A minibinder against a bacterial four helix bundle protein

The binder covered a largely helical surface on a bacterial four helix bundle protein. Arginine and lysine side chains clustered at one end of this surface, a glycine and a phenylalanine lay near its middle, and charged and nonpolar residues mingled at the other end. All structures and binding effects described here were computed, and none was measured.

Target sequence: MMQAKFEDLEIYQLAERLSDLVWDIVIKWDSFSRNTVGKQYVEAVDSVGSNISEGYGRGSFPDRSRFAKISRGSLFETVHWTKKSQRRNLLTDKEFNDIFEIIDILLPKLSSYINYLDENSKKKKSK

Starting binder sequence: MYEPREGETPEEYRARVRAELESDLRRFRRKIAVWEEYIAEYDPDDPSDRFMIRGLSEAVGDLAEIQAELAALLRQ

Here is the predicted structure of the unmutated complex.
């Protein structure tokens, strides 16, 4: 019971680390950059974790898988804003590399989580 | 969404499931459009870009699943 919290999921912890990293970077940008690129970037990266936690609260494996897939889409959207931010000179090389170090770990793990949920959906386990 | 709620008529259930599927379709279409923009700049020698191509393929599959569910619902 206590071990079944979404906060214990590695993918959630990685998503939250990514969100915190992006926040710490974006908050330092000038007002224009924060209110344009920054707004989209933070929104996308925060959606990764929020959709993992939302799905975890659902009772059925198909619903949980649907939200995990939405989370993966938000992770790719985060990659979009990371690359765009780099092109616009809003990220240092270190910042870019630090962000991608997390993404490179999170993406395969999130895909494995989705596969796990889909396998359990075929067994029709719910409640 | 896969089970009727207490007091929900068959028509109300079908309408709710349809609305949820249509909402998911819009969500996935938006994300795929963003990914297709990335694909235009894809570097096959970058391992993270190869993961992105796989991710797009998976998202397109996810969209197709939702489309099939909606089509089946509408046909009965």
């Amino acid at each position: 019971m206590m071990q079944a919290k979404f906060e214990d999921l590695e993918i959630y912890q990685l998503a939250e680390r990514l969100s915190d990293l992006v926040w710490d970077i974006v908050i330092k940008w000038d007002s224009f950059s924060r209110n344009t690129v920054g707004k989209q970037y933070v929104e996308a990266v925060d959606s990764v974790g929020s959709n993992i936690s939302e799905g975890y609260g659902r009772g059925s494996f198909p619903d949980r898988s649907r939200f995990a897939k939405i989370s993966r889409g938000s992770l790719f959207e985060t990659v979009h804003w990371t690359k765009k931010s780099q092109r616009r000179n809003l990220l240092t090389d270190k910042e870019f590399n630090d962000i991608f170090e997390i993404i490179d770990i999170l993406l395969p793990k999130l895909s494995s989580y989705i596969n796990y949920l889909d396998e359990n959906s075929k067994k029709k386990k719910s409640k | 969404m896969y089970e009727p709620r207490e007091g929900e008529t068959p028509e109300e259930y079908r309408a709710r499931v349809r609305a949820e599927l249509e909402s998911d379709l819009r969500r996935f279409r938006r994300k795929i459009a963003v990914w297709e923009e990335y694909i235009a700049e894809y570097d096959p020698d970058d391992p993270s870009d190869r993961f992105m191509i796989r991710g797009l393929s998976e998202a397109v599959g996810d969209l197709a699943e939702i489309q099939a569910e909606l089509a089946a619902l509408l046909r009965q």

The binder laid two helices across this site. In the first mutant, R27V replaced an arginine in the binder's first helix that rested against the target's Ile70. The modelled interface was essentially unchanged, and the starting design was retained. Valine only grazed Ile70, suggesting that close packing here mattered little.

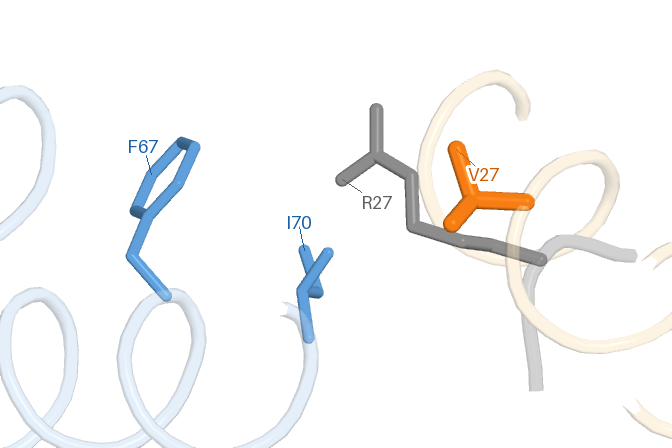
R27V is shown beside target Phe67 and Ile70, with the old side chain in gray, the new one in orange and target residues in blue. In every panel, a dashed line is a polar contact in that particular model; the text follows the consensus of the predictions, so the two can differ.

One turn along, K31F replaced a lysine that lay over the target's Ile70, Gly73 and Ser74 and hydrogen bonded to the serine. The modelled interface improved, making this the best design so far. Phenylalanine covered the same residues without the hydrogen bond, and binder Arg30 gained a salt bridge to target Glu77. Because glycine has no side chain, Gly73 probably left a shallow space suited to a flat ring.

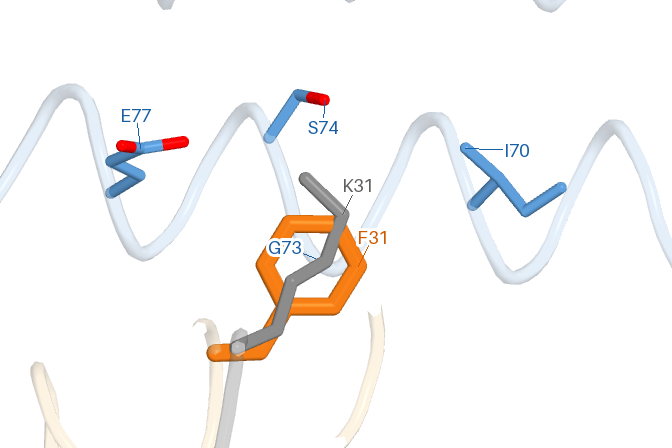
K31F is shown with target Ile70, Gly73, Ser74 and Glu77.

F31Y added a hydroxyl to that ring, while W35Y replaced a first-helix tryptophan touching target Phe76. The modelled interface held level, and neither mutation was kept. Tyr31 hydrogen bonded to the target's Ser74 and Ile70 backbone, and Tyr35 to its Gly73 backbone. These bonds may only have repaid the cost of taking polar groups out of water.

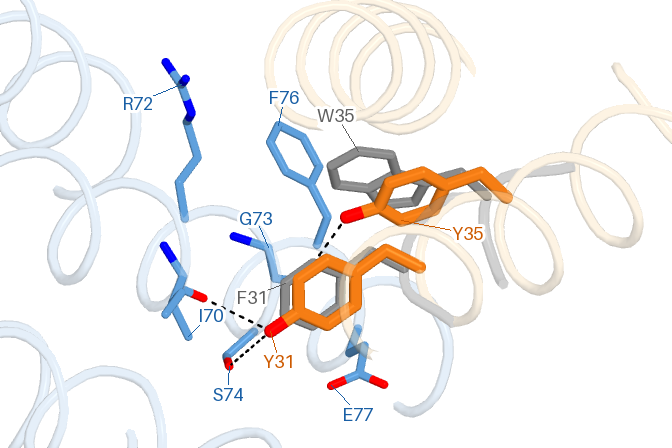
F31Y and W35Y appear with target Ile70, Gly73, Ser74 and Phe76.

In the binder's second helix, S48F removed a serine that hydrogen bonded to target Lys83. This improved the modelled interface and was carried forward. The ring reached the target's Val79, Phe100, Ile103 and Leu107. Burying this nonpolar patch apparently outweighed the loss of both the hydrogen bond and a salt bridge from binder Asp46 to Lys83.

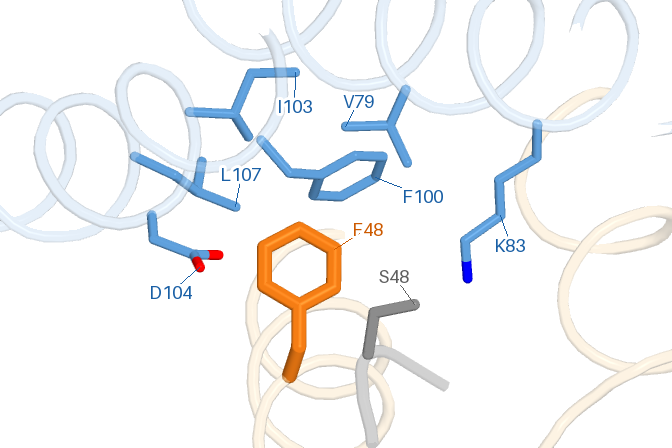
S48F is shown with target Val79, Lys83, Phe100, Ile103 and Leu107.

D24Q neutralized a first-helix aspartate that formed a salt bridge with target Arg66. With no appreciable change in the modelled interface, aspartate stayed. Glutamine hydrogen bonded to Arg66 and leaned on both it and Ile70, plausibly an even trade for the charge pair.

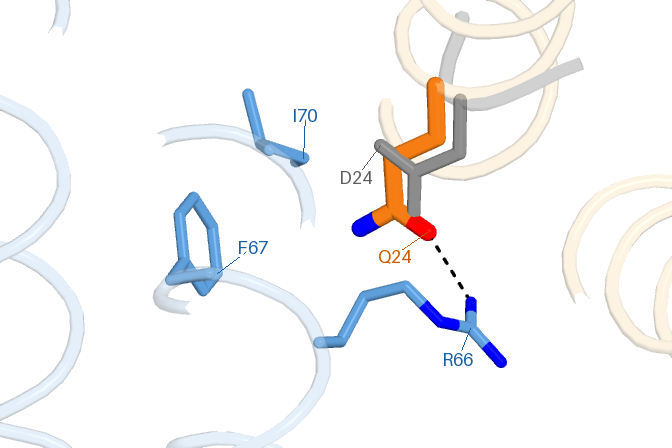
D24Q appears beside target Arg66, Phe67 and Ile70.

The next mutant combined R27G, at the arginine touching target Ile70, with M52V, at a second-helix methionine lying against target Phe76, Val79 and Leu107. The modelled interface deteriorated sharply, and the pair was discarded. No reliable binding arrangement emerged. Glycine might have destabilized the helix, or valine lacked methionine's reach, but the effects could not be separated.

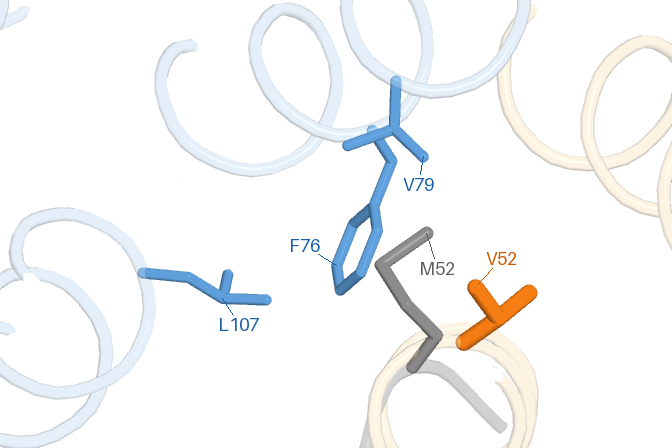
M52V is shown with target Phe76, Val79 and Leu107.

F28E put a charge in place of a first-helix ring contacting target Lys69 and Ile70, and G55L enlarged a second-helix glycine that scarcely met target Arg72 and Phe76. A large deterioration of the modelled interface ruled out the pair. The binder could not be placed with confidence, so lost packing at position 28 and crowding at 55 remained conjectures.

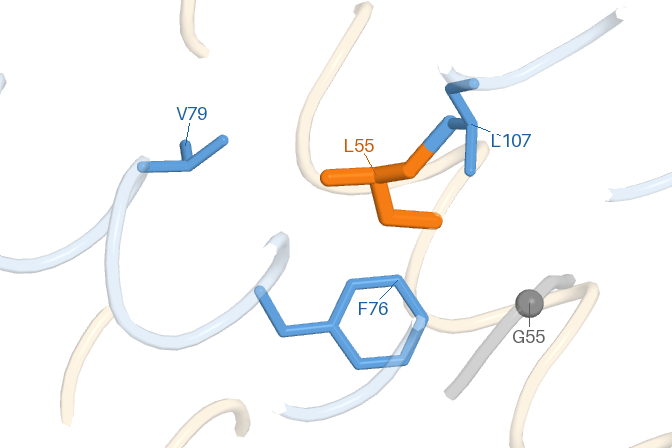
G55L appears with target Phe76, Val79 and Leu107.

F48Y added a hydroxyl to the binder ring seated among target Val79, Phe100, Ile103 and Leu107. The modelled interface deteriorated, so phenylalanine remained. Tyrosine hydrogen bonded to target Asp104 but kept only Phe100 of its four nonpolar partners. Satisfying the hydroxyl probably drew the ring off the patch.

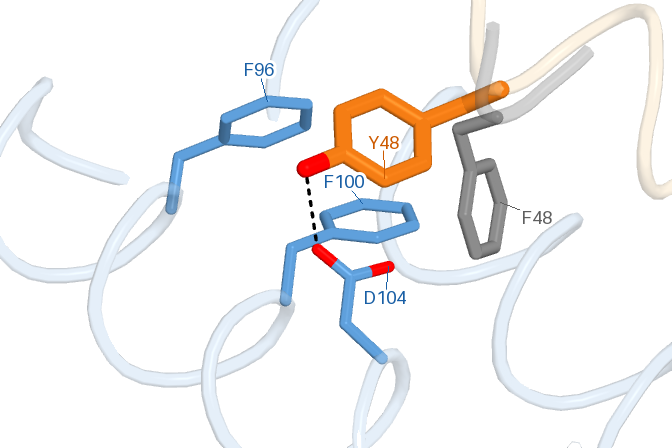
F48Y is shown with target Phe96, Phe100 and Asp104, the old binder being overlaid on the new pose.

D62Y replaced a second-helix aspartate that lay against target Lys69 in a salt bridge. The modelled interface deteriorated severely, and the mutation was dropped. There was no dependable pose to inspect, although an acid would be expected to suit this basic region better than a bulky neutral ring.

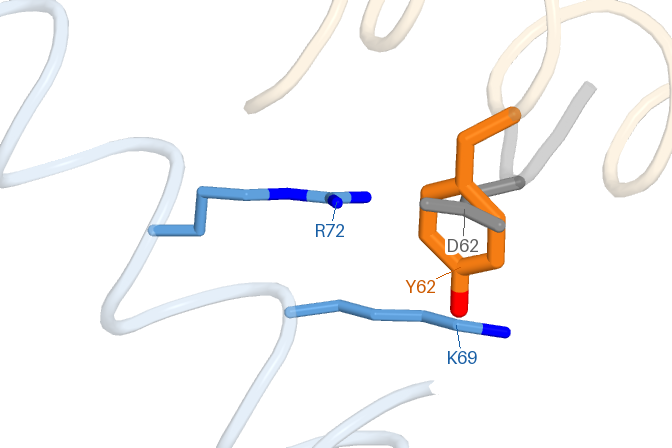
D62Y appears beside target Lys69 and Arg72.

V34R, at a first-helix valine touching target Glu77 and His80, came with F48L, at the ring on the nonpolar patch. Together they caused a steep deterioration in the modelled interface and were set aside. Arginine merely brushed the target's Glu77, His80 and Trp81, leucine reached only its Val79 and Phe100, and binder Arg30 lost its bridge to Glu77. Looser packing at either site could have contributed.

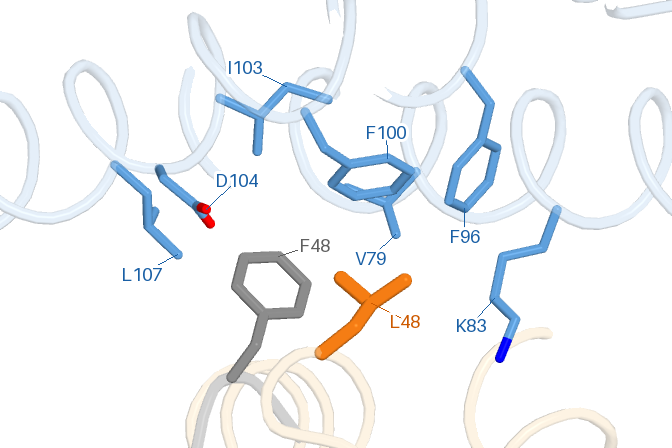
F48L is shown with target Val79, Phe100, Ile103 and Leu107.

F31L replaced the binder ring then covering target Ile70, Gly73 and Glu77, while V34S replaced the valine against Glu77 and His80. The modelled interface deteriorated greatly, leaving the best design so far unchanged. Leucine met target Phe76 and serine hydrogen bonded to His80, but the binder shifted and its Phe28 left target Lys69 and Ile70. The replaced pair may have held the first helix in register.

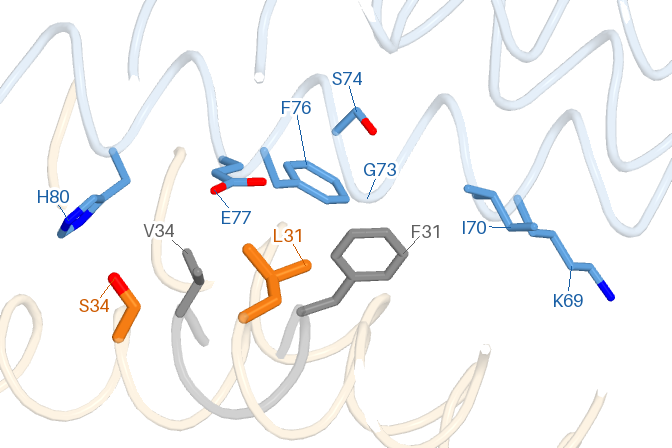
F31L and V34S appear with target Ile70, Gly73, Phe76, Glu77 and His80.

In the second helix, E58F removed a glutamate that formed a salt bridge with target Arg72. The modelled interface improved, and Phe58 joined Phe31 and Phe48 in the best design so far. The ring lay against target Arg72 and Phe76, while binder Tyr38 switched its hydrogen bond from target Lys83 to His80. An aromatic face can pair with both arginine and another ring, which may have been worth more than the salt bridge.

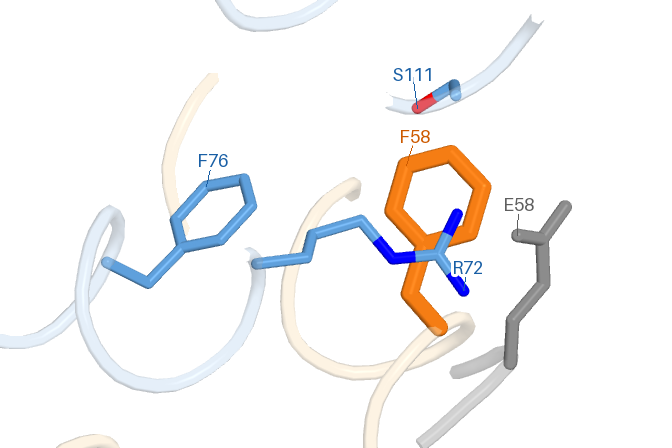
E58F is shown with target Arg72, Phe76 and Ser111.

F31M and F48Y altered two binder rings, the first on target Ile70, Gly73, Ser74 and Glu77, the second now on Val79, Lys83 and Phe100. The modelled interface deteriorated markedly, and both phenylalanines stayed. Methionine kept only Gly73, while tyrosine exchanged Val79 for target Phe96. F48Y had already been unfavorable alone, and thinner coverage by methionine may have added to the cost.

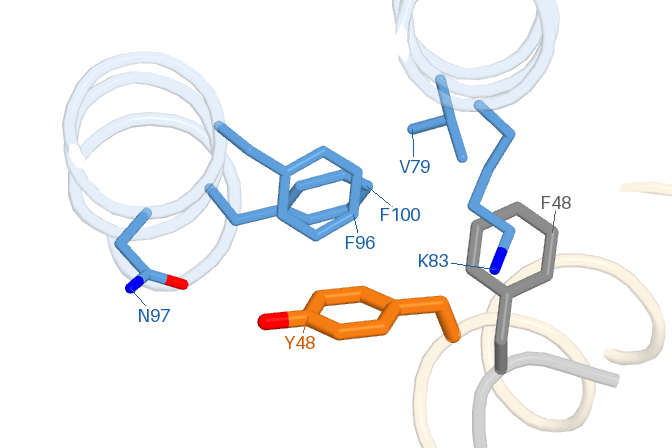
F48Y appears with target Val79, Lys83, Phe96 and Phe100.

V34R was then made alone, at the valine resting on target His80. It brought a large deterioration in the modelled interface and was rejected. Arginine formed a salt bridge with target Glu77, but the bonds from binder Tyr38 to target His80 and binder Glu37 to target Lys84 disappeared. The long side chain probably disturbed a close local fit.

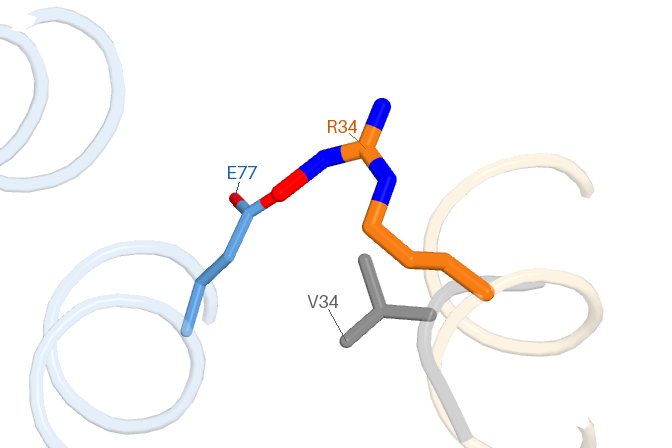
V34R is shown beside target Glu77, with the old binder overlaid on the new pose.

D24S shortened the binder aspartate paired with target Arg66, and F31H changed the ring over target Ile70, Gly73, Ser74 and Glu77. The modelled interface deteriorated, and neither was adopted. Serine hydrogen bonded to Arg66, while histidine bonded to Ser74 but lost Glu77. Either the missing charge or the smaller, more polar ring could have been responsible.

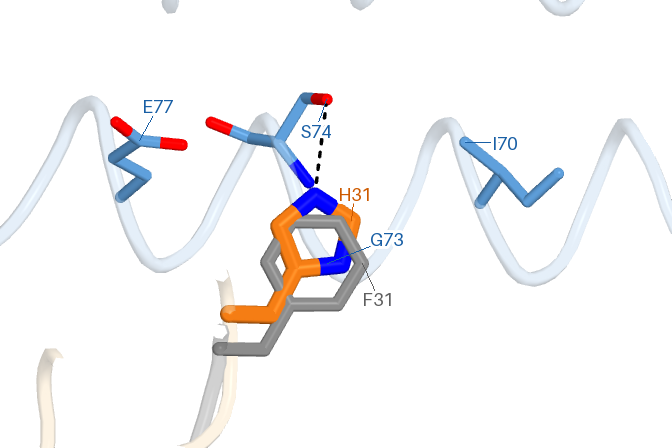
F31H appears with target Ile70, Gly73, Ser74 and Glu77.

E37Y replaced a first-helix glutamate bridging target Lys84 and Arg87, and F51N a second-helix ring against target Phe76, Val79 and Leu107. In this mutant the modelled interface deteriorated, so it was not kept. Tyrosine settled on target His80, and asparagine hardly reached Phe76. Lost salt bridges and lost nonpolar contact were both plausible causes.

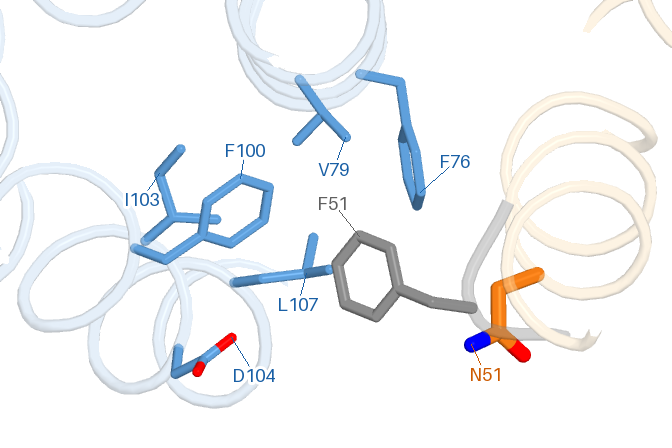
F51N is shown with target Phe76, Val79 and Leu107.

W35F and F51L shrank two binder side chains, the tryptophan on target Phe76 and the phenylalanine on Phe76, Val79 and Leu107. The modelled interface improved, and both were carried forward. Phe35 touched target Phe76 and Glu77, Leu51 retained Phe76 and Val79, and binder Met52 gained contact with target His80. Smaller groups that were still nonpolar may have let the helices seat better.

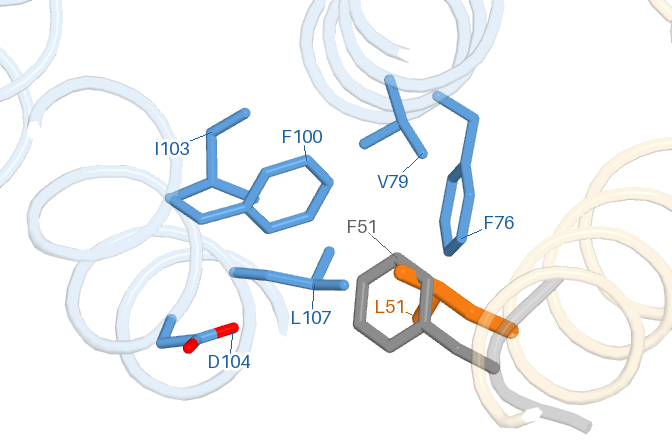
F51L appears with target Phe76, Val79 and Leu107.

F35W restored tryptophan in place of the ring touching target Phe76 and Glu77, leaving binder Leu51 in place. The modelled interface deteriorated sharply, and Phe35 was retained. Tryptophan found no stable target contact, binder Tyr38 lost target His80, and Leu51 lost target Val79. Alongside Leu51, at least, the larger ring apparently fitted poorly.

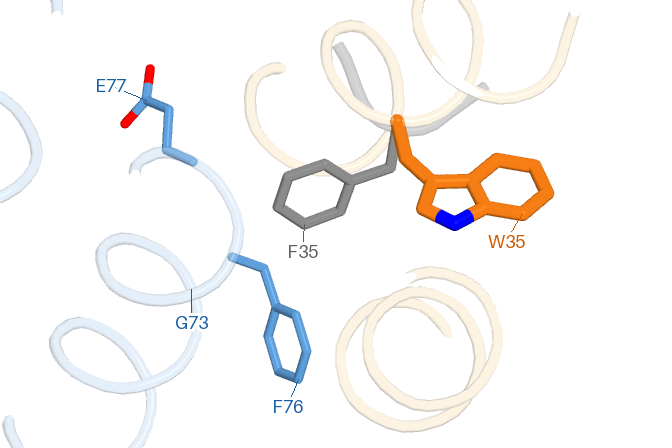
F35W is shown with target Gly73, Phe76 and Glu77.

The best design overall carried K31F, W35F, S48F, F51L and E58F. Its modelled interface was greatly improved over the start and was predicted with confidence.

Final binder sequence: MYEPREGETPEEYRARVRAELESDLRRFRRFIAVFEEYIAEYDPDDPFDRLMIRGLSFAVGDLAEIQAELAALLRQ

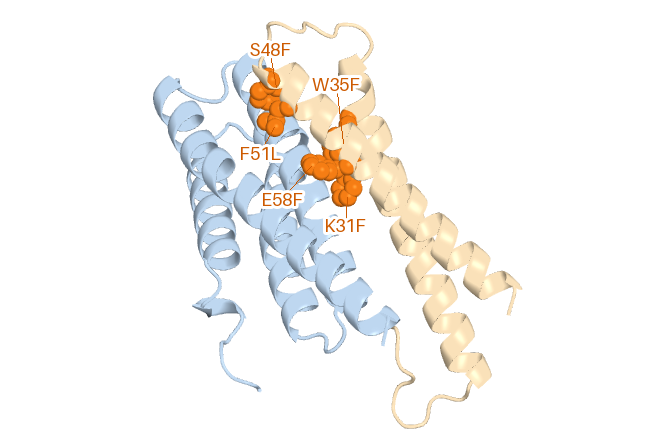
The final complex shows the target in pale blue and the binder in pale orange, with side chains that differ from the start as orange spheres.

Against this target, the predictions favored phenylalanine at four binder positions: 31 over the target's Gly73, 35 against its Phe76 and Glu77, 48 on its Val79 and Phe100, and 58 against its Arg72 and Phe76. They also favored a compact valine at binder position 34, facing target His80, and an aspartate at 62, facing target Lys69 and Arg72. The binder's nonpolar Phe28, Leu51 and Met52 filled out the contact, although their individual contributions were never isolated, and its acids at 24, 65 and 69 met the target's Arg66 and Lys69.

The predictions disfavored arginine at binder position 34, tyrosine at 48 or 62, and tryptophan at 35 alongside Leu51. Leucine, methionine and histidine at 31 also fared poorly, though only in combination with other mutations. In general, the models favored well-fitted nonpolar surface flanked by complementary charge, and an added hydrogen bond or salt bridge did not make up for lost packing.